Engineer: Which surface of this bacterial peptidyl-prolyl cis-trans isomerase does our 70-residue minibinder cover?

The target is MTQSVQPDSLVTLHYRIALENGQPLISTFEGTPATLQMGAGELLPSLERMLAGLPVGTHQQFTLAPEDAFGPYNPELVEHVKREHMPEEEIEAMTIMEFGAPDGTRYSGLVREINDAFAVVDFNHPLAGKTIRFEVDIIGVV

The starting binder is GFFDIRKLSPRDALLFYGLREVSIERFIKSKQYRIFAINAMLVILEEIGDDESFKKLKKEFEELKKEVLQ

Structure prediction before any mutation:
């Protein structure tokens, strides 16, 4: 009886997540397979959906456009923050900063540029706008 | 407007990116998610170029990656 990945399965697999050019972000193939509990948030929901229904023995590669991966790059998430609102300490380009919003939410942003008047802060995810390669080798399903 | 703006170290920045993208419990305990986050940041830094300040930040993330891999 062939076992296939179900929403609550404990899955043993090799996996690799890489950029479209093949640059790896993470890979298990060089070592021991991983065990992932489906539905536990161990993998992005969009990647988890790609595993659904795959039978044991599947070795497959997926290409995920940004909307199915980490989201499109959104230029509206680039903000100009007045220098007077930034801390007085020395801040360089590529500094990562935490920003409090009036509703109590905290955001991380990357300072792309800074001058005497303002900082240009990018609140996008680092992988926003990137196409992702997702490779899996399903070894076991429980 | 924003308030309470402060610098984050590379280590603390990984926690914020992890909180937005993966389970908090799994991020804290998972070497895989930490390596993933570090490599994602290195992608951005490589795209921006070889300015001296960017080299320092790249080195800080590379050192953090070595620490995680221990």
């Amino acid at each position: 009886m062939t076992q296939s990945v179900q929403p609550d399965s404990l899955v043993t697999l090799h996996y690799r997540i890489a950029l479209e050019n093949g640059q790896p972000l993470i890979s298990t193939f060089e070592g021991t397979p991983a065990t992932l509990q489906m539905g536990a948030g161990e993998l992005l929901p969009s990647l988890e959906r790609m595993l659904a229904g795959l039978p044991v023995g599947t070795h497959q590669q997926f290409t995920l456009a940004p909307e199915d991966a980490f989201g499109p790059y959104n230029p509206e998430l680039v903000e100009h923050v007045k220098r007077e609102h930034m801390p007085e300490e020395e801040i360089e380009a590529m500094t990562i900063m935490e920003f409090g919003a009036p509703d109590g939410t905290r955001y991380s942003g990357l300072v792309r540029e800074i001058n005497d008047a303002f900082a240009v802060v990018d609140f996008n995810h680092p992988l926003a706008g990137k196409t992702i390669r997702f490779e899996v080798d399903i070894i076991g399903v429980v | 407007g924003f308030f309470d703006i402060r610098k984050l170290s590379p280590r603390d920045a990984l926690l914020f990116y992890g909180l937005r993208e993966v389970s908090i419990e799994r991020f804290i305990k998972s070497k895989q998610y930490r390596i993933f986050a570090i490599n994602a940041m290195l992608v951005i830094l490589e795209e921006i170029g070889d300015d001296e300040s960017f080299k320092k930040l790249k080195k800080e993330f590379e050192e953090l990656k070595k620490e995680v891999l221990q």

Analyst: It pairs with an exposed strand edge and lays helices across neighboring hydrophobic patches and loops. All structures and binding outcomes here are computed predictions, not measurements.

Engineer: Could the binder substitutions Arg6Met/Gln32Trp/Asn39Tyr weaken the interaction?

Analyst: Yes, they likely weaken it greatly. In the parent, our best design so far, Arg6 forms a salt bridge with target Glu98, Gln32 touches target Ile26, and Asn39 hydrogen-bonds to the target's Leu25 backbone. The mutant cannot be placed reliably, so the cause is unclear.

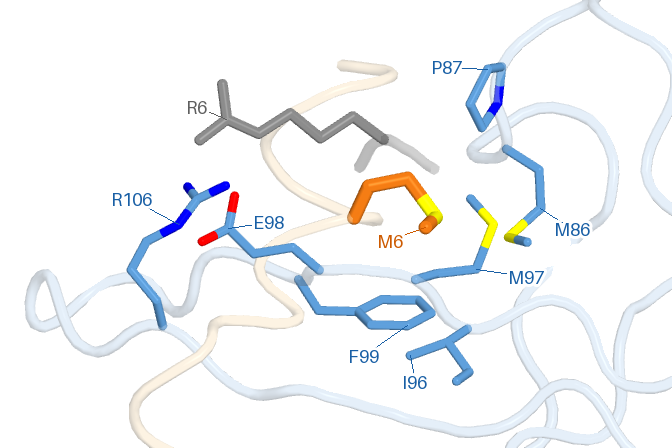
Arg6Met overlaid on the parent's pose, with the old side chain gray, the new orange, and target residues including Glu98 and Arg106 blue. Only one of the repeated predictions is pictured each time, with dashes for its possible hydrogen bonds; only those that persist from model to model count as bonds in the text.

Engineer: Does Glu21His/Arg26Tyr leave binding intact?

Analyst: Yes, predicted binding is essentially untouched. His21 keeps the contact with target His125. Tyr26 still rests against target Glu42 without the salt bridge, suggesting that charge pair is dispensable.

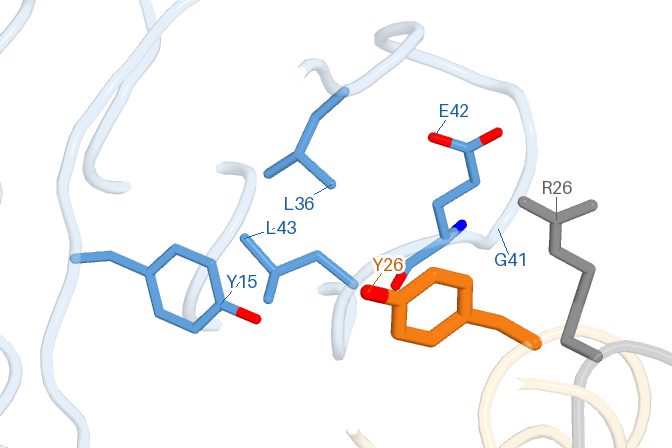
Arg26Tyr near target Glu42, with the parent overlaid on the new pose.

Engineer: Should Glu21Leu/Arg26Pro bind worse than the parent?

Analyst: No, it should bind about the same. Leu21 reaches target Phe70 as well as His125, while Pro26 leaves target Glu42. The parent stays.

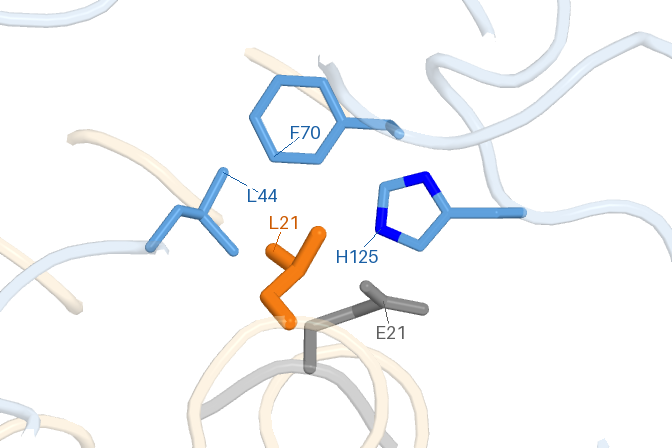
Glu21Leu beside target Leu44, Phe70 and His125.

Engineer: Could Asp4Pro/Ile44Tyr/Glu47Asp weaken the interaction?

Analyst: Unlikely; it should strengthen it greatly, and this becomes the parent. Pro4 trades polar bonds with target Arg106 for packing against target Met86, Ile91 and Phe99. Tyr44 still touches target Leu110 and Pro126 and adds a hydrogen bond to Asp122, while Asp47 preserves the salt bridge to target Lys130. Hydrophobic burial and the new bond plausibly help, though neither is isolated.

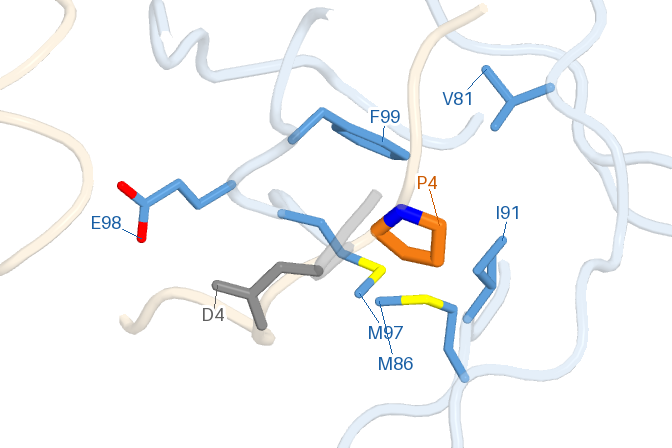
Asp4Pro near target Met86, Ile91 and Phe99, with the old binder overlaid on the new pose.

Engineer: Does Glu21Phe/Ile24Ser leave binding intact?

Analyst: Yes, and it improves predicted binding, so both carry forward. Glu21 lies against target Pro45 in the parent, whereas Phe21 meets target Leu44, Phe70 and His125, a patch suited to an aromatic ring. Position 24, previously without a stable contact, gains a backbone hydrogen bond with target Gly41. Either could contribute.

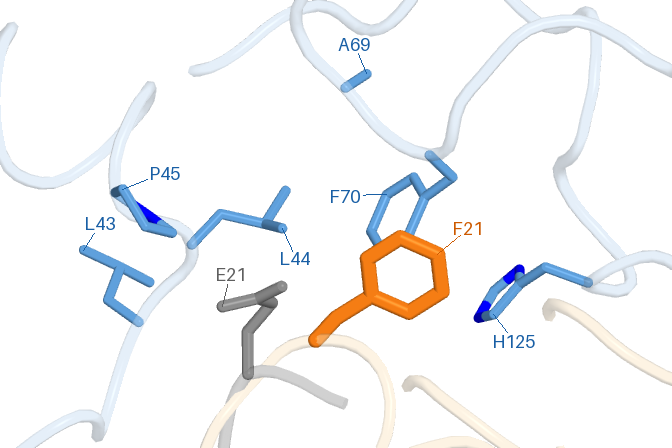
Glu21Phe among target Leu44, Pro45, Phe70 and His125.

Engineer: Should Phe2Asn/Ile5Lys bind worse than this parent?

Analyst: No, about the same is expected. Asn2 exchanges packing against target Phe99 and Phe123 for hydrogen bonds to target Glu79 and Tyr107. Lys5 loses some packing but keeps the backbone bond with target Glu98, which may matter more.

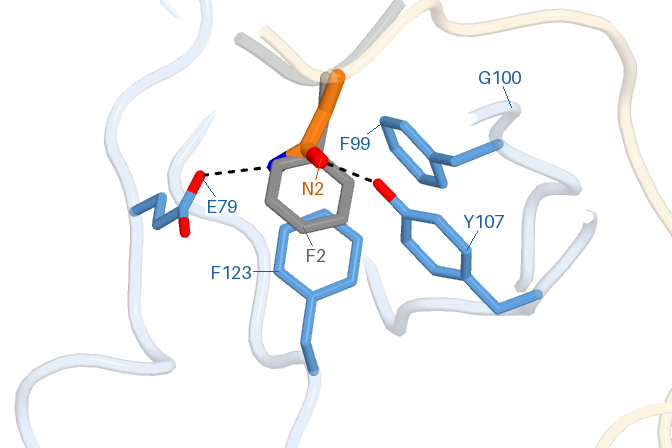
Phe2Asn beside target Glu79, Phe99 and Tyr107.

Engineer: Could Phe16Tyr/Phe54Tyr weaken the interaction?

Analyst: Unlikely; it should stay similar. Tyr16 adds a hydrogen bond to target Glu98, and Tyr54 stays against target Met94. The new bond may only repay the cost of displacing water.

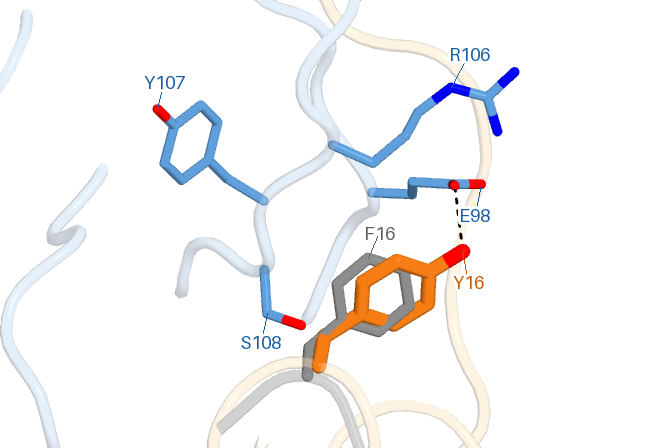
Phe16Tyr beside target Glu98, Arg106 and Ser108.

Engineer: Does Ser53Lys/Phe54Thr leave binding intact?

Analyst: Yes, and it is predicted to improve it, making this the parent. Ser53 touches only target Met94, while the longer lysine also lies along target Glu92 and Ala93, where its positive charge may suit the glutamate. Thr54 keeps the Met94 contact with less bulk. Their contributions cannot be separated.

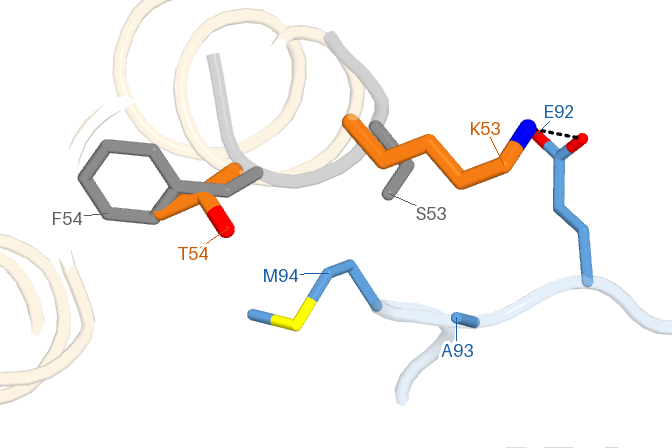
Ser53Lys/Phe54Thr against target Glu92, Ala93 and Met94.

Engineer: Should we expect worse binding from Phe2Asn/Phe16Leu/Ala40Ser?

Analyst: No, it should roughly match the parent. Asn2 sheds packing but hydrogen-bonds to target Tyr107, Leu16 retains most of the ring's contacts, and Ser40 remains against target Leu127. Position 16 apparently needs no aromatic ring.

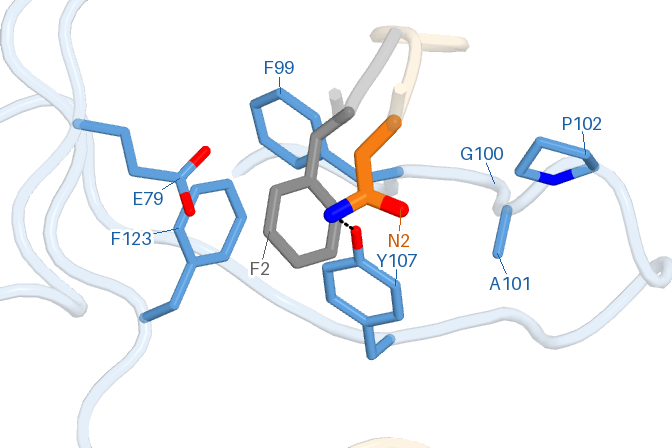
Phe2Asn near target Phe99, Tyr107 and Phe123.

Engineer: Could Phe21Leu/Leu45Tyr weaken the interaction?

Analyst: Yes, a large loss is predicted. Leu21 makes a backbone bond with target Leu44 but gives up the ring's packing on Leu44, Phe70 and His125. Tyr45 presses against target Leu110, which leucine only grazes. Losing the ring is a plausible cause, since the earlier Leu21 mutant also brings no gain over glutamate, but tyrosine's bulk may contribute.

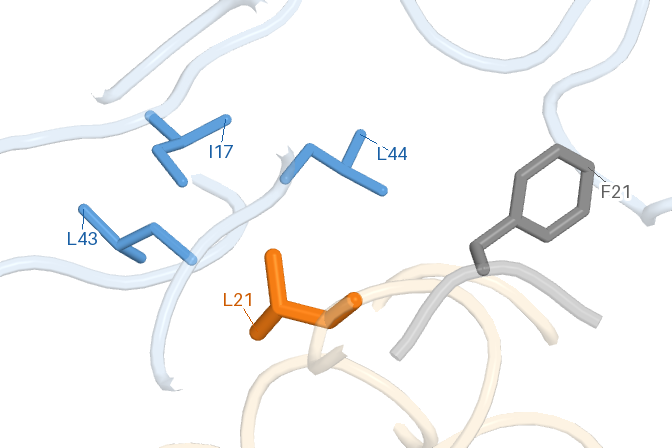
Phe21Leu near target Leu43 and Leu44, with the parent overlaid on the new pose.

Engineer: Does Ile5Lys/Val22Gly leave binding intact?

Analyst: Yes, modelled binding hardly moves. Lys5 loses target Phe99 and Arg106 but again preserves the backbone pairing, and Gly22 lets go of target Glu42. Both original side chains seem secondary.

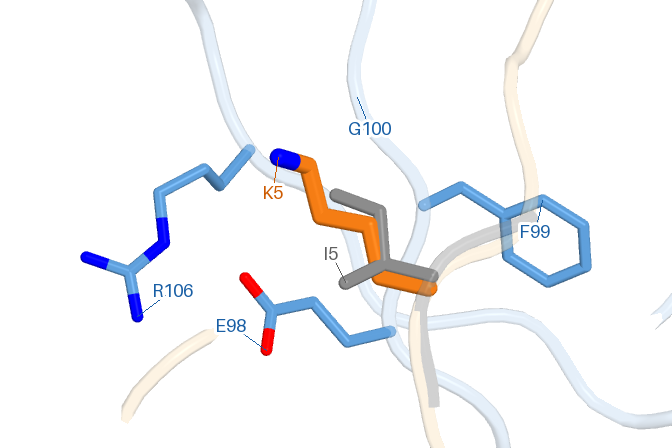
Ile5Lys beside target Glu98, Phe99 and Arg106.

Engineer: Should Phe2Asn/Phe3Ile bind worse than the parent?

Analyst: No, it should be comparable. Asn2 retains only target Phe99 and Phe123. Ile3 loses packing on target Gly100 and Ala101 but keeps the backbone bond to Gly100, which requires no ring.

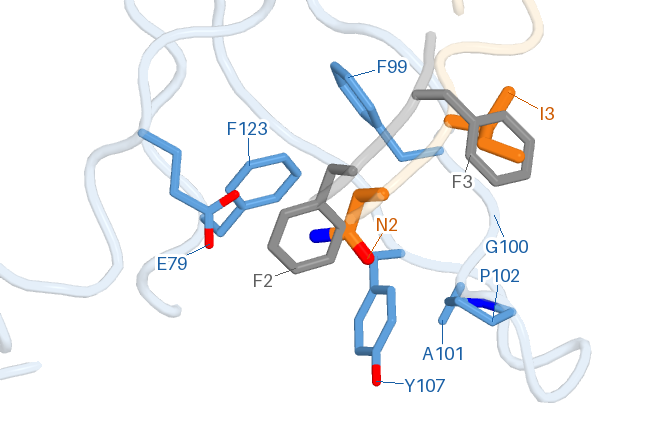
Phe2Asn/Phe3Ile near target Phe99, Gly100 and Phe123.

Engineer: Could Phe2Asn/Phe3Ile/Gln32Glu weaken the interaction?

Analyst: Unlikely; it should stay similar. Positions 2 and 3 behave as before, and Glu32 settles against target Ile26, which glutamine only brushes, with no evident benefit.

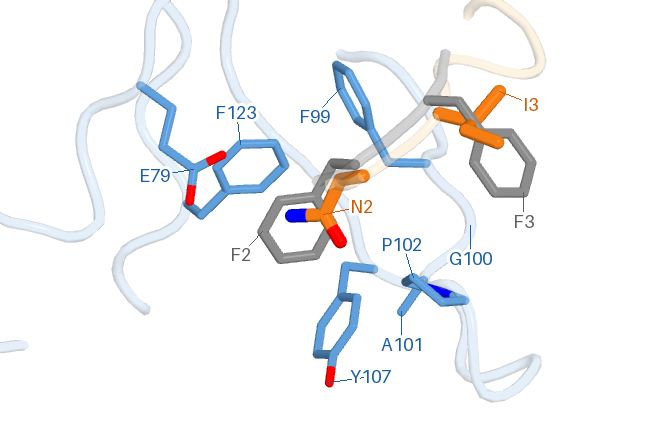
Phe2Asn/Phe3Ile beside target Phe99, Gly100 and Ala101.

Engineer: Does Phe2Tyr/Phe3Leu/Tyr17Phe leave binding intact?

Analyst: Yes, it is essentially unchanged in the prediction. Tyr2 keeps most of the aromatic packing, and Leu3 loses packing but holds its backbone bond. Phe17 still meets target Pro126, so the hydroxyl there looks unnecessary.

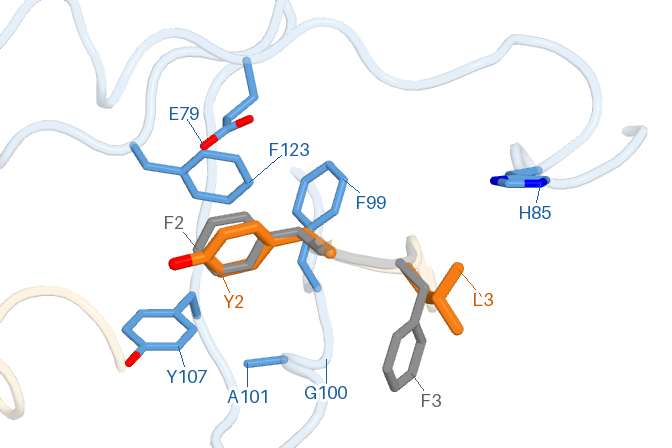
Phe2Tyr/Phe3Leu near target Phe99, Gly100 and Tyr107.

Engineer: Should Arg6Trp/Ala40Ile bind worse than the parent?

Analyst: Yes, it should bind worse. Trp6 replaces the salt bridge to target Glu98 with a hydrogen bond and packing. Ile40 extends beyond target Leu127 to Leu25 and Pro126, while binder Phe16 loses most of its contacts. Bulk at either position may disturb the fit.

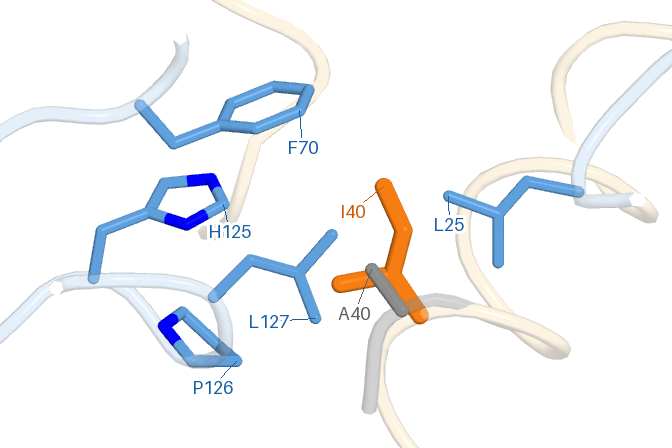
Ala40Ile among target Leu25, Pro126 and Leu127.

Engineer: Could Ser24Val/Tyr44Ile weaken the interaction?

Analyst: Yes, weaker binding is expected. Val24 loses the backbone bond with target Gly41. Ile44 keeps target Pro126 but loses Leu110 and the hydrogen bonds to target Arg112 and Asp122, having no hydroxyl to offer. Either substitution could be responsible.

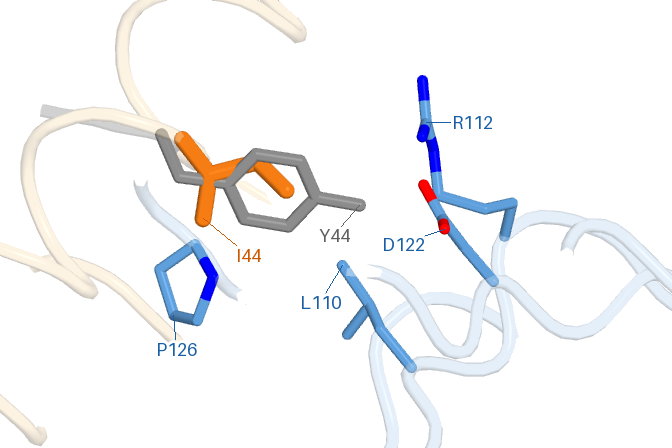
Tyr44Ile beside target Leu110, Arg112, Asp122 and Pro126.

Engineer: Does Arg6Lys/Leu45Ile/Lys56Phe leave binding intact?

Analyst: Yes, computed binding is about the same. Lys6 keeps the backbone bond with target Glu98 but not the salt bridge, Ile45 loses only glancing contacts, and Phe56 gives up the salt bridge to target Glu92. Neither bridge appears essential.

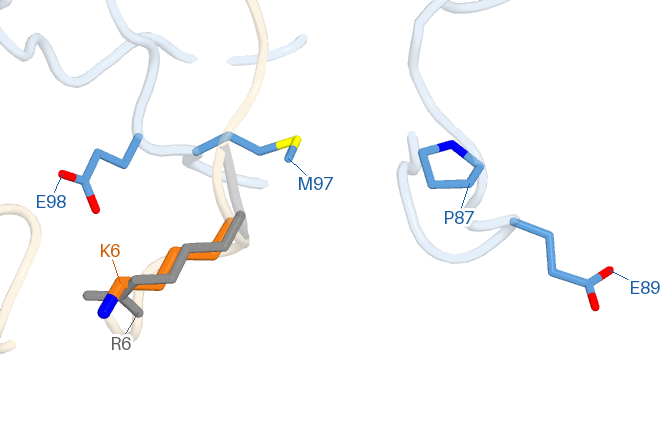
Arg6Lys near target Met97 and Glu98.

Engineer: Should Phe2Glu/Phe16Glu/Gln32Glu bind worse than the parent?

Analyst: No, it should bind similarly. Glu2 retains target Phe99 and Tyr107 but approaches the like charge of target Glu79. Glu16 only skims the strand its predecessor packs against, and position 32 remains marginal. The contacts do not explain this tolerance.

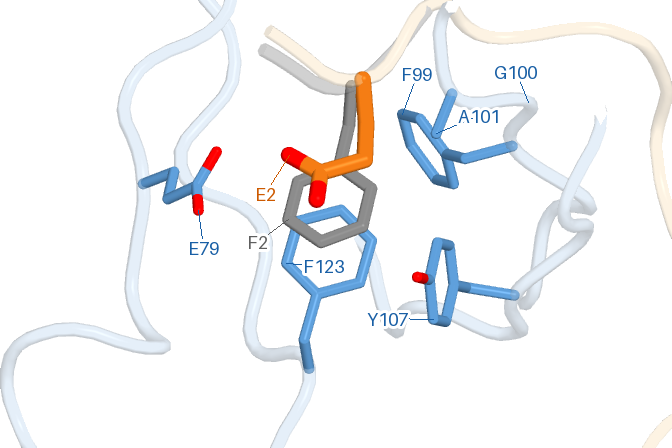
Phe2Glu near target Glu79, Phe99 and Tyr107.

Engineer: Which design comes out best?

Analyst: The one carrying Asp4Pro/Glu21Phe/Ile24Ser/Ile44Tyr/Glu47Asp/Ser53Lys/Phe54Thr, which is predicted to bind far better than the start, with a confidently modelled interface.

Its sequence is GFFPIRKLSPRDALLFYGLRFVSSERFIKSKQYRIFAINAMLVYLEDIGDDEKTKKLKKEFEELKKEVLQ

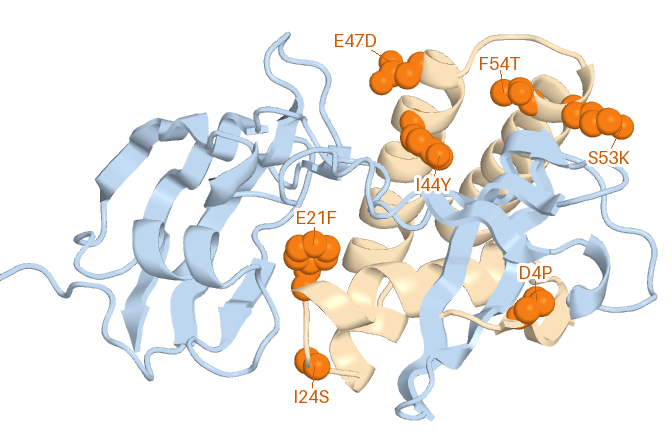
The final complex, with the target pale blue, the binder pale orange and substituted side chains as orange spheres.

Engineer: What does this target want from a binder?

Analyst: The predictions favor backbone pairing from binder positions 3, 5, 6 and 8 to target Gly100, Glu98 and Ile96, with proline at 4 against the hydrophobic patch around target Met86 and Phe99. They favor phenylalanine at 21 against target Leu44, Phe70 and His125, serine at 24 beside target Gly41, and tyrosine at 44 bonding to target Arg112 and Asp122. Lys53 with Thr54 suits the surface around target Met94. These preferences are inferred from grouped substitutions. Binder Phe36, never varied, covers target Leu25, Ile26, Phe70 and Leu127.

Binder positions 2, 3 and 16 tolerate varied side chains. The predictions argue against removing the rings at 21 and 44, and suggest caution with uncharged replacements at 6, valine at 24, or added bulk at 32, 39, 40 and 45.